Student: The target is a DSBA-like thioredoxin domain-containing protein from a Gammaproteobacteria bacterium: MADPFSATAALTVAFDIKSPECYLALAPTRSLARELDLDVDWLPLVTSPPRRAPAGDDRGARHKRHRVAYRAMDLARYARVQGLTIRELDRTPDSTLAGMAMLAARAHSDAALHEFLDRAFERYWKVELDLENATAIRAILTEVGVAEFDPDREAFATLEASLAAAGLFNAPAYLVEDEVFQGRGHLPMIRWILTGRTGPGPI

The starting antibody Fv, numbered sequentially along each chain, is: VH: QVQLQQSGAELVKPGASVKLSCKASGYNVIFIYIYWVKQRPGQGLEWIGEIYILLDTTNFNEKFKSKATLTVDKSSSTAYMQLSSLTSEDSAVYYCTRLGLKDYWGQGTLVTVSA VL: DIQMTQSPASLSVSVGETVTITCRASENVGKKLAWYQQKQGKSPQLLVYAASILADGVPSRFSGSGSGTQYSLKINSLQSEDFGSYYCQHSRSYPLTFGGGTKLEIK

The two are predicted to dock like this:
């Protein structure tokens, strides 16, 4: 049974399978959707690879190293709380194919989309899935009931250009009432907006 | 802030087709689903269908599937609805709208089908 | 399709009175229920979404309530600018459907 796509989506979210912040955001975003009975529109966003920590003793290099270290610690902190595996990876793959597969699952049904997200995130972050391997991606789509996958790279490039023109560069990104919020830390503010701004807004 | 601007009134003969436009302007309009709503004189509202500007995907009320064709020009963020094989029952005001927590409505386009 | 049955179809009332409009869905719509106001010759405007949440800028004299298949819009202390037509609308599933409307006339 295919769930209908929401006719009046209250929340749009842009996700990148290769983003560990998106993996951490998956359960909290779904929890908010269940709590408020929201229709959520899920879109793929292919982000730039994260920067490597630079070498050197200048103030700029030291600051960047502290940011990289903080990000790693913060990811580990939240992964531990959720019981998720987010392994360190030797390289950052191109997630374009996974994004096109996400659109195919999305077009099939809400159930297929969410099963695809679960399997893709879990296998990728356990280092069991190569996001650039078309056979592996098709296998996941078959598991979730999507028999046909004919990726249109030109159409996806057009989509990517549209998202870039809208200023989306970080994932997860949320759209609520025509405002963009980048990062899962905004979920309390998003909840406050979606419940009618009752009481003082979160800080 | 989003604004929806609709094309002007149409006076057409039975059996003809008409193409109505709805231009979206404002911040982040590519993420908008444009919904089309019919209102016959003195009557209520009927949902015809939707088109997603970003993905150019459509969903229809089955009642209107053979009557209405929805398209979009992404570069101008303009949605179009073509109504075919017009009859007097198609005489109505047609709205384009973004439904949701912060709704936006076009001003409506009056279509009059008259012999 | 989910049918939305609205009552009353019309109502003639005086400024200052309290009005309740009801909307019954043929199936559970799970608070995916909105109320719209349409003044004569104008486009509809959202009053309430999620059954009970007021849209931005809507006066507090409006309130929505209900769950499951039964929903209500209440207007306390009616003002002259409140006359017009009121519609409920569900967004539970395709197709979206509206109630038949309630025409609110000032005596």
């Amino acid at each position: 049974m295919a769930d209908p796509f929401s006719a009046t989506a209250a929340l749009t979210v842009a996700f990148d399978i290769k983003s560990p912040e998106c993996y951490l955001a998956l359960a909290p975003t779904r929890s908010l959707a269940r709590e408020l009975d929201l229709d959520v529109d899920w879109l793929p966003l292919v982000t730039s690879p994260p920067r490597r920590a630079p070498a050197g003793d200048d103030r700029g290099a030291r600051h960047k190293r502290h940011r990289v270290a903080y990000r790693a610690m913060d990811l580990a902190r939240y992964a531990r709380v959720q019981g998720l595996t987010i392994r360190e990876l030797d390289r950052t793959p191109d997630s374009t194919l996974a994004g096109m597969a996400m659109l195919a699952a999305r077009a099939h049904s809400d159930a297929a989309l969410h099963e695809f997200l679960d399997r893709a995130f879990e296998r990728y972050w356990k280092v069991e899935l190569d996001l650039e391997n078309a056979t592996a991606i098709r296998a996941i789509l078959t598991e979730v009931g999507v028999a046909e996958f004919d990726p249109d790279r030109e159409a996806f490039a057009t989509l990517e250009a549209s998202l870039a023109a809208a200023g989306l560069f970080n994932a997860p990104a949320y759209l609520v009432e025509d405002e963009v919020f980048q990062g899962r830390g905004h979920l309390p503010m998003i909840r406050w907006i979606l419940t009618g701004r009752t009481g003082p807004g979160p800080i | 802030q989003v604004q929806l601007q609709q094309s002007g009134a149409e006076l057409v003969k039975p059996g003809a087709s008409v193409k109505l436009s709805c231009k979206a302007s404002g911040y982040n309009v590519i993420f908008i689903y444009i919904y089309w709503v019919k209102q016959r004189p003195g009557q209520g509202l009927e949902w015809i269908g939707e088109i997603y500007i970003l993905l150019d995907t459509t969903n229809f009320n089955e009642k209107f599937k053979s009557k209405a064709t929805l398209t979009v020009d992404k570069s101008s963020s303009t949605a179009y609805m073509q109504l075919s094989s017009l009859t007097s029952e198609d005489s109505a005001v047609y709205y384009c709208t973004r439904l949701g927590l912060k709704d936006y409505w076009g001003q409506g386009t009056l279509v009059t089908v008259s012999a | 399709d989910i049918q939305m049955t609205q009552s009353p179809a019309s109502l003639s009332v005086s400024v200052g009175e309290t009005v309740t409009i009801t909307c019954r869905a043929s199936e559970n719509v799970g608070k995916k229920l909105a109320w719209y106001q349409q003044k004569q010759g104008k486009s509809p405007q959202l009053l309430v979404y999620a059954a009970s949440i007021l849209a931005d800028g809507v006066p507090s004299r409006f309130s929505g309530s209900g769950s499951g298949t039964q929903y209500s819009l209440k207007i306390n202390s009616l003002q002259s600018e409140d006359f017009g037509s009121y519609y409920c609308q569900h967004s539970r599933s395709y197709p979206l459907t509206f109630g038949g409307g309630t025409k609110l006339e000032i005596k």

Tutor: All structures and outcomes here are computed predictions rather than measurements, so real binding may differ.

Student: What does VH p.Leu101Met do?

Tutor: VH Leu101, in CDR-H3, rests against target Ala10. The substitution ranks far worse than the starting design, which remains the baseline. No reliable pose emerges, so contacts cannot explain the drop.

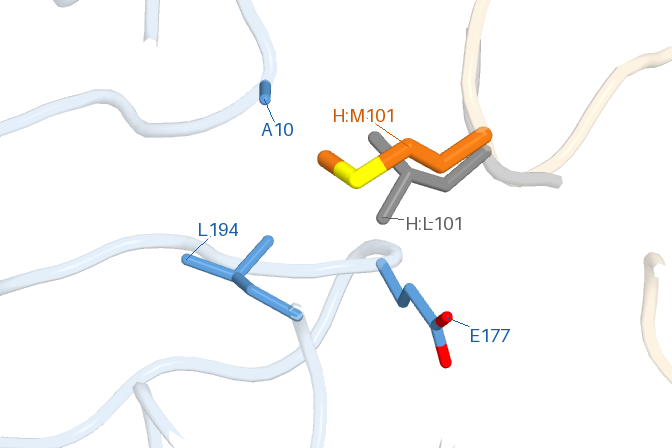
VH p.Leu101Met is overlaid on the baseline pose, old side chain gray and new orange, with target Ala10, Glu177 and Leu194 in blue. Here and below, any dashes link polar atoms that lie close in one sampled model; only those that persist from model to model count as bonds in the text.

Student: And VH p.Lys102Arg + VL p.Gly30Glu?

Tutor: VH Lys102 lies against target Glu177, and VL Gly30 grazes target Asp37. Predicted affinity decreases sharply, and the binding arrangement becomes uncertain. Glutamate might repel that aspartate, but either substitution could be responsible.

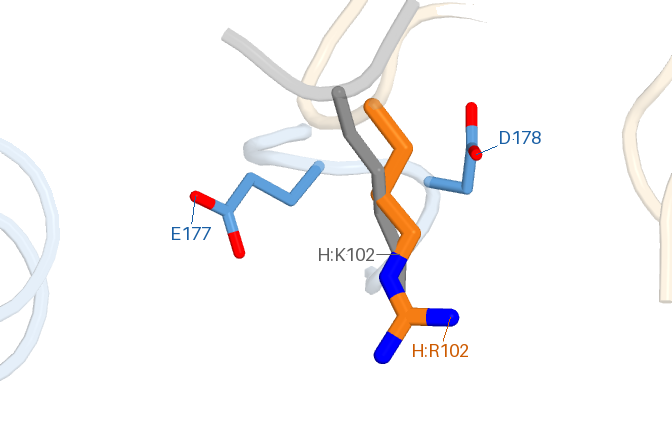
VH p.Lys102Arg is overlaid on the baseline pose beside target Glu177 and Asp178.

Student: What about VH p.Tyr33Asn?

Tutor: In CDR-H1, VH Tyr33 touches target Phe5 and hydrogen-bonds to target Asp41 and Arg106. Asparagine is expected to hurt badly. It yields no dependable pose, perhaps because it is too short to reach those partners.

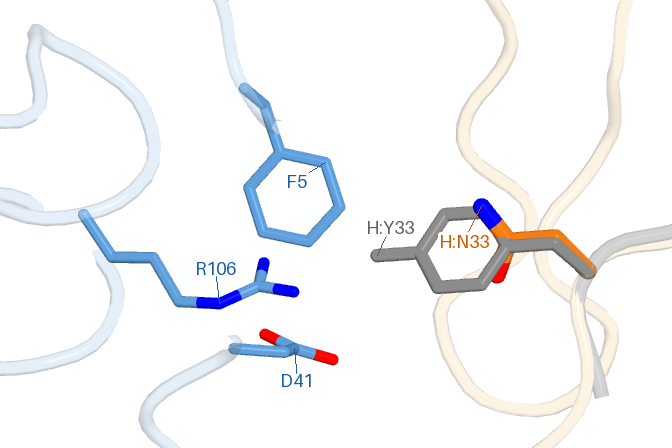
VH p.Tyr33Asn is superimposed on the baseline near target Phe5, Asp41 and Arg106.

Student: How does VH p.Tyr33Asp + VH p.Leu54Ile fare?

Tutor: This replaces the same tyrosine and a CDR-H2 leucine nestled against target Leu43 and Leu159. The pair ranks far lower and cannot be placed confidently. Aspartate may repel target Asp41, though its effect is not separated from isoleucine's.

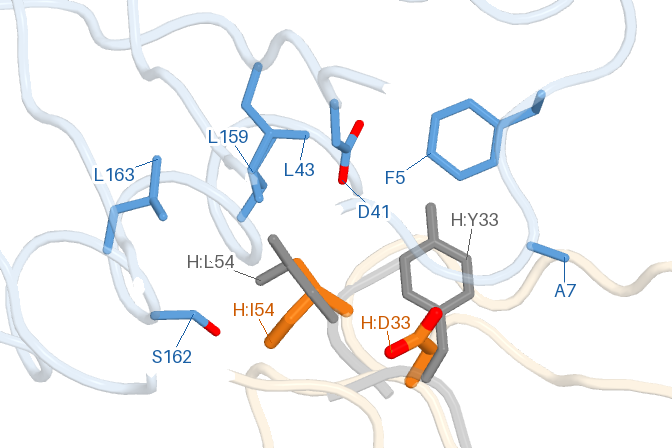
VH p.Tyr33Asp + VH p.Leu54Ile is overlaid on the baseline near target Phe5, Asp41, Leu43 and Leu159.

Student: What happens with VL p.Tyr49Met + VL p.Ser91Gly?

Tutor: Framework residue VL Tyr49 skims target Gly196, while VL Ser91 in CDR-L3 meets target Thr8. The step is predicted to be harmless, without displacing the baseline. Methionine finds no lasting partner, and glycine brushes target Asp3 and Phe5. New contacts may compensate: VH Leu99 meets target Phe5, and VL Lys32 forms a salt bridge with target Asp3.

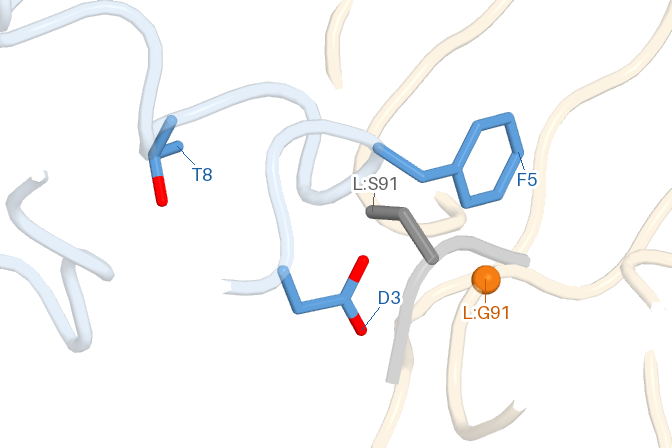
VL p.Ser91Gly is shown with target Asp3, Phe5 and Thr8.

Student: And VL p.Ser93Tyr?

Tutor: VL Ser93, in CDR-L3, only grazes target Pro4. Tyrosine is predicted to be very harmful. The ring may be too bulky here, but there is no trustworthy pose to confirm that.

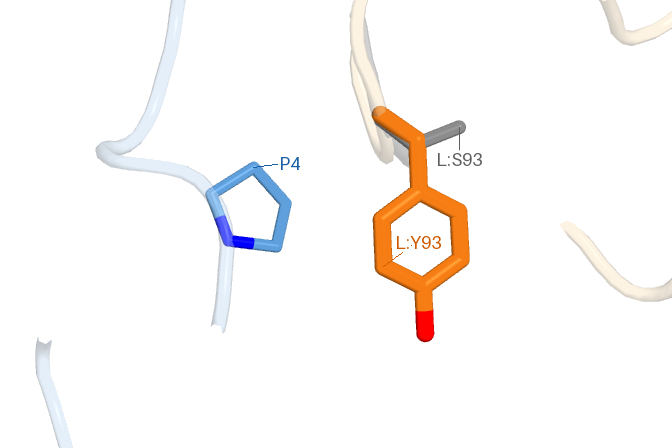
VL p.Ser93Tyr is superimposed on the baseline beside target Pro4.

Student: What comes of VH p.Tyr33Leu + VL p.Tyr94Trp?

Tutor: VH Tyr33 engages target Phe5, Asp41 and Arg106, and VL Tyr94 leans on target Pro4. This step ranks far worse, leaving the pose unresolved. Leucine cannot make tyrosine's side-chain hydrogen bonds and tryptophan needs more room, so either could contribute.

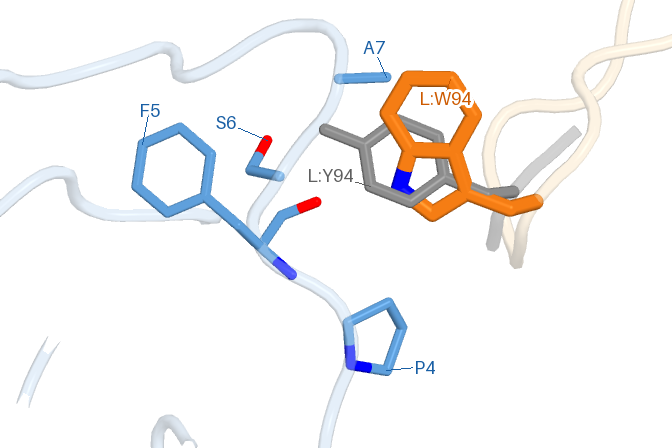
VL p.Tyr94Trp is overlaid on the baseline along target Pro4 through Ala7.

Student: What about VH p.Asn28Phe + VH p.Leu101Met?

Tutor: VH Asn28, in CDR-H1, lightly touches target Ala166, Leu175, Asp178 and Val180, while VH Leu101 rests on target Ala10. The pair ranks better and becomes the baseline. Phenylalanine settles against target Ala166 and Val180, and methionine reaches target Ala9, Glu177 and Leu194. Since methionine alone ranks far worse, VH Phe28 makes the difference in this background, probably by covering a nonpolar patch that asparagine suits poorly. Whether methionine adds anything is unknown.

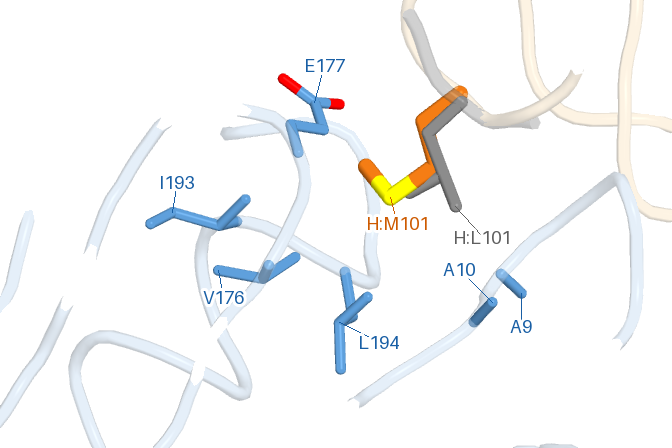
VH p.Leu101Met is shown with target Ala9, Ala10, Glu177 and Leu194.

Student: How does VH p.Tyr33Arg compare?

Tutor: In this baseline, VH Tyr33 contacts target Phe5 and hydrogen-bonds to target Arg106. Predicted affinity increases, and the substitution is carried forward. Arginine forms salt bridges with target Asp3 and Asp41 and lies along target Ser6 and Ala7. VH Thr57 and VH Asn59 gain hydrogen bonds to target Asp3, while VL Tyr94 leaves target Pro4. Pairing a long, positive side chain with those acids seems to outweigh the like charge of nearby target Arg106.

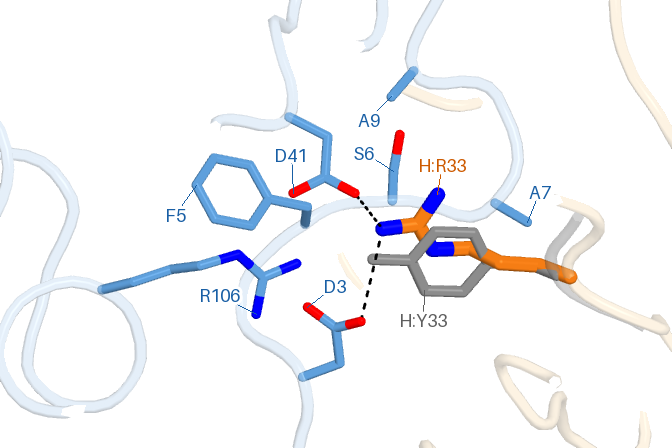
VH p.Tyr33Arg appears among target Asp3, Ser6, Ala7, Asp41 and Arg106.

Student: And VL p.Tyr94Ile?

Tutor: VL Tyr94 now rests on target Phe5 and hydrogen-bonds to its backbone. The ranking hardly moves, so the baseline stays. Isoleucine meets target Ser6 instead. Changes elsewhere may balance out: for example, VH Arg33 gains a hydrogen bond to the target Phe5 backbone as VL Ser91 loses one to target Thr8.

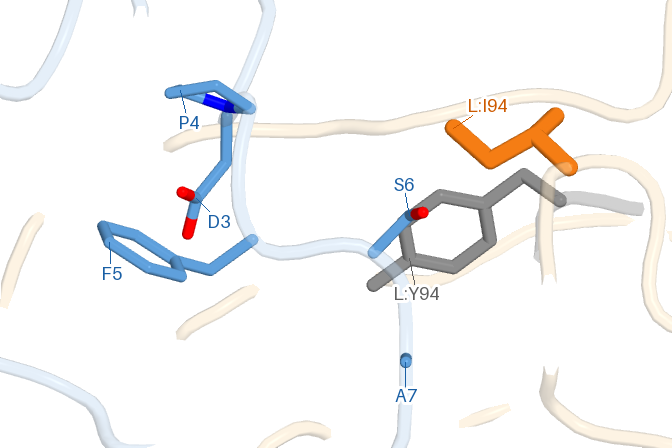
VL p.Tyr94Ile is shown along target Asp3 through Ala7.

Student: What does VH p.Ile30Thr do?

Tutor: VH Ile30, in CDR-H1, presses against target Ser162. Threonine ranks far lower. It holds no stable contact, VH Leu54 loses target Leu163, and VH Thr57 and VH Asn59 each lose an interaction with target Asp3. The larger, nonpolar isoleucine may help seat the neighboring CDR-H2 loop.

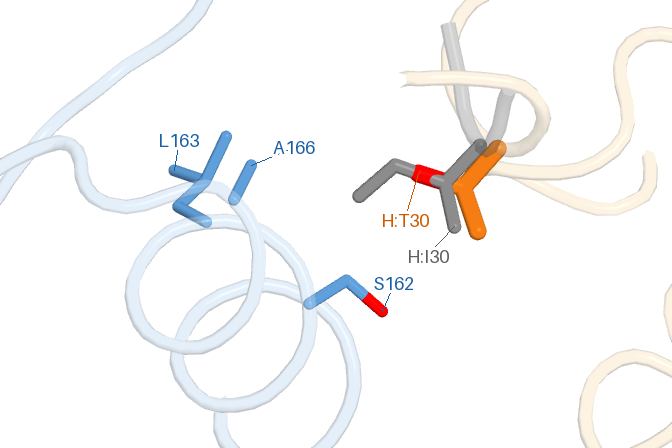
VH p.Ile30Thr appears beside target Ser162, Leu163 and Ala166.

Student: And VL p.Ala51Val?

Tutor: VL Ala51, in CDR-L2, has no consistent target partner. Predicted affinity is essentially unchanged, and the baseline keeps alanine. Valine has no steady partner either, which probably explains the tolerance, although contacts shuffle around the target's N-terminus.

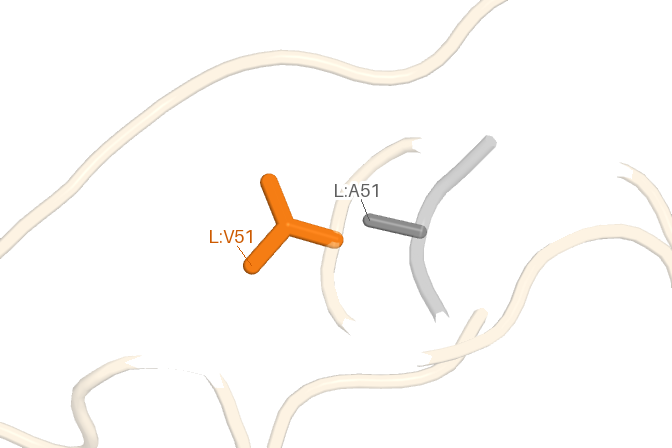
VL p.Ala51Val is shown with no target residue close enough to draw.

Student: How about VH p.Phe31Leu + VH p.Leu55Arg?

Tutor: VH Phe31 sits among target Leu43, Leu163, Ala166, Leu168 and Leu175, and VH Leu55 touches target Leu159. Together the substitutions are expected to hurt greatly, and no convincing pose results. Leucine may underfill the hydrophobic pocket, or arginine may bring unwelcome charge to a nonpolar surface. This step cannot distinguish them.

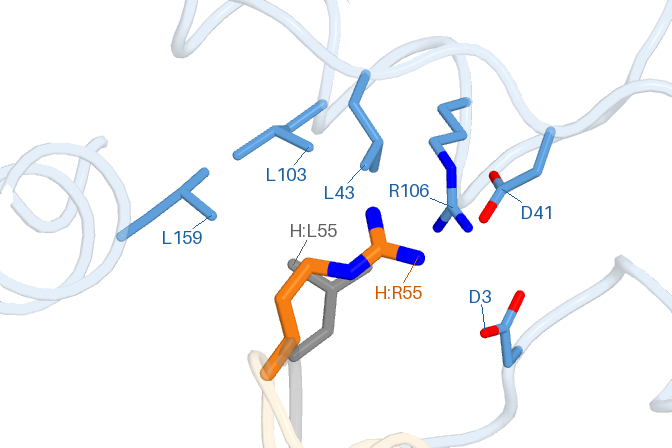
VH p.Leu55Arg is overlaid on the baseline near target Leu43, Arg106 and Leu159.

Student: What happens with VH p.Phe28Val?

Tutor: VH Phe28 currently covers target Ala166, Leu175, Asp178 and Val180. Valine ranks about equally and is not adopted. It retains target Leu175 and Asp178, while VH Lys102 slips off target Glu177. A smaller hydrophobic side chain apparently suffices here.

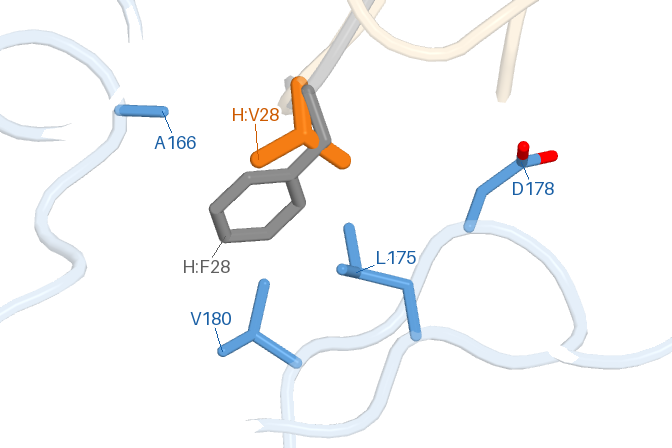
VH p.Phe28Val appears with target Ala166, Leu175, Asp178 and Val180.

Student: And VH p.Tyr52Ile?

Tutor: VH Tyr52, in CDR-H2, hydrogen-bonds to target Asp41. Predicted affinity decreases steeply, with no reliable placement on the target. Losing the hydroxyl is a plausible cause, though the ring's shape may matter too.

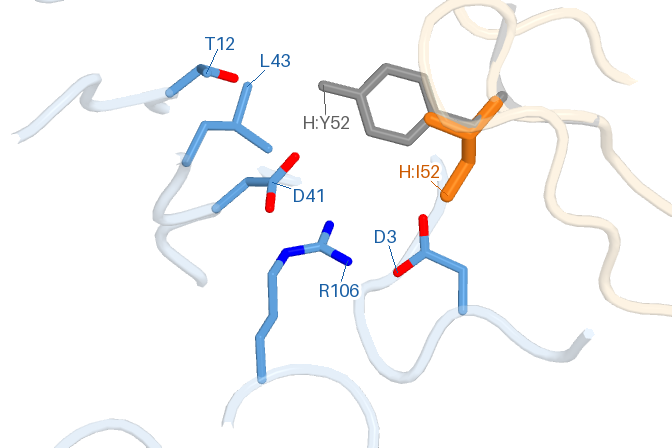
VH p.Tyr52Ile is superimposed on the baseline near target Asp41, Leu43 and Arg106.

Student: What about VL p.Tyr94Phe?

Tutor: VL Tyr94 still touches target Phe5 and bonds to its backbone. The substitution is predicted to be harmless, and the baseline stands. Phenylalanine lies against target Ser6, and VL Lys32 gains packing with target Asp37. As with isoleucine, the tyrosine's hydrogen bond looks dispensable.

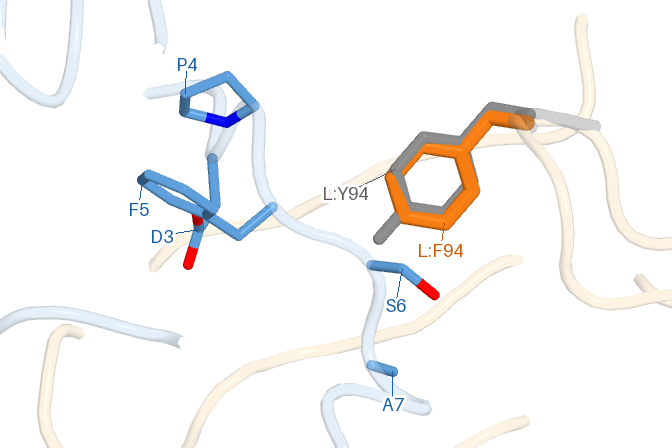
VL p.Tyr94Phe is shown along target Asp3 through Ala7.

Student: Which design ranks highest overall?

Tutor: The one carrying VH p.Asn28Phe + VH p.Tyr33Arg + VH p.Leu101Met, which ranks far better than the start and has a confidently predicted interface: VH: QVQLQQSGAELVKPGASVKLSCKASGYFVIFIRIYWVKQRPGQGLEWIGEIYILLDTTNFNEKFKSKATLTVDKSSSTAYMQLSSLTSEDSAVYYCTRLGMKDYWGQGTLVTVSA VL: DIQMTQSPASLSVSVGETVTITCRASENVGKKLAWYQQKQGKSPQLLVYAASILADGVPSRFSGSGSGTQYSLKINSLQSEDFGSYYCQHSRSYPLTFGGGTKLEIK

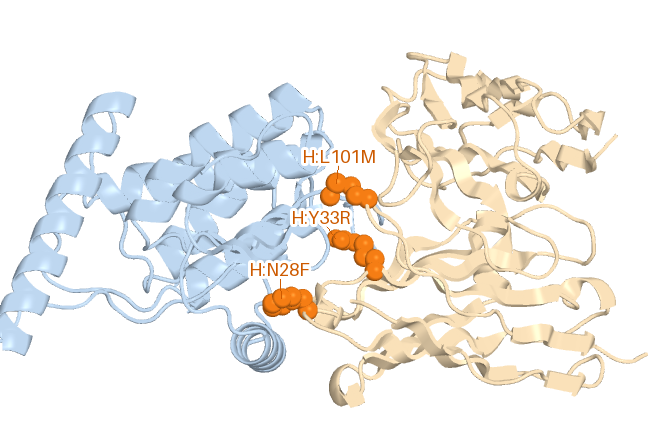
The whole final complex shows the target in pale blue and the binder in pale orange, with side chains that differ from the start as orange spheres.

Student: So what does this target want from a binder?

Tutor: The predictions favor hydrophobic VH side chains on the target's leucine-rich surface: Phe31, Leu54 and Leu55, flanked by Ile30 and by phenylalanine or valine at position 28. Beside them, they favor long side chains that can bond to acids, with VH Arg33 reaching target Asp3 and Asp41, and VH Tyr52 also engaging target Asp41.

The modelled interface also pairs VH Arg98 and VH Tyr104 with target Asp178, and VL Lys32 with target Asp39, though no step tests these. VH Met101 lies against target Glu177 and Leu194, but fares well only in designs with a hydrophobic VH position 28. VL position 94 accepts tyrosine, phenylalanine or isoleucine.

The predictions argue against threonine at VH 30, asparagine at VH 33, isoleucine at VH 52 and tyrosine at VL 93. Shrinking VH Phe31, charging VH position 55 and placing acids near target aspartates also look risky, although that evidence comes only from paired substitutions.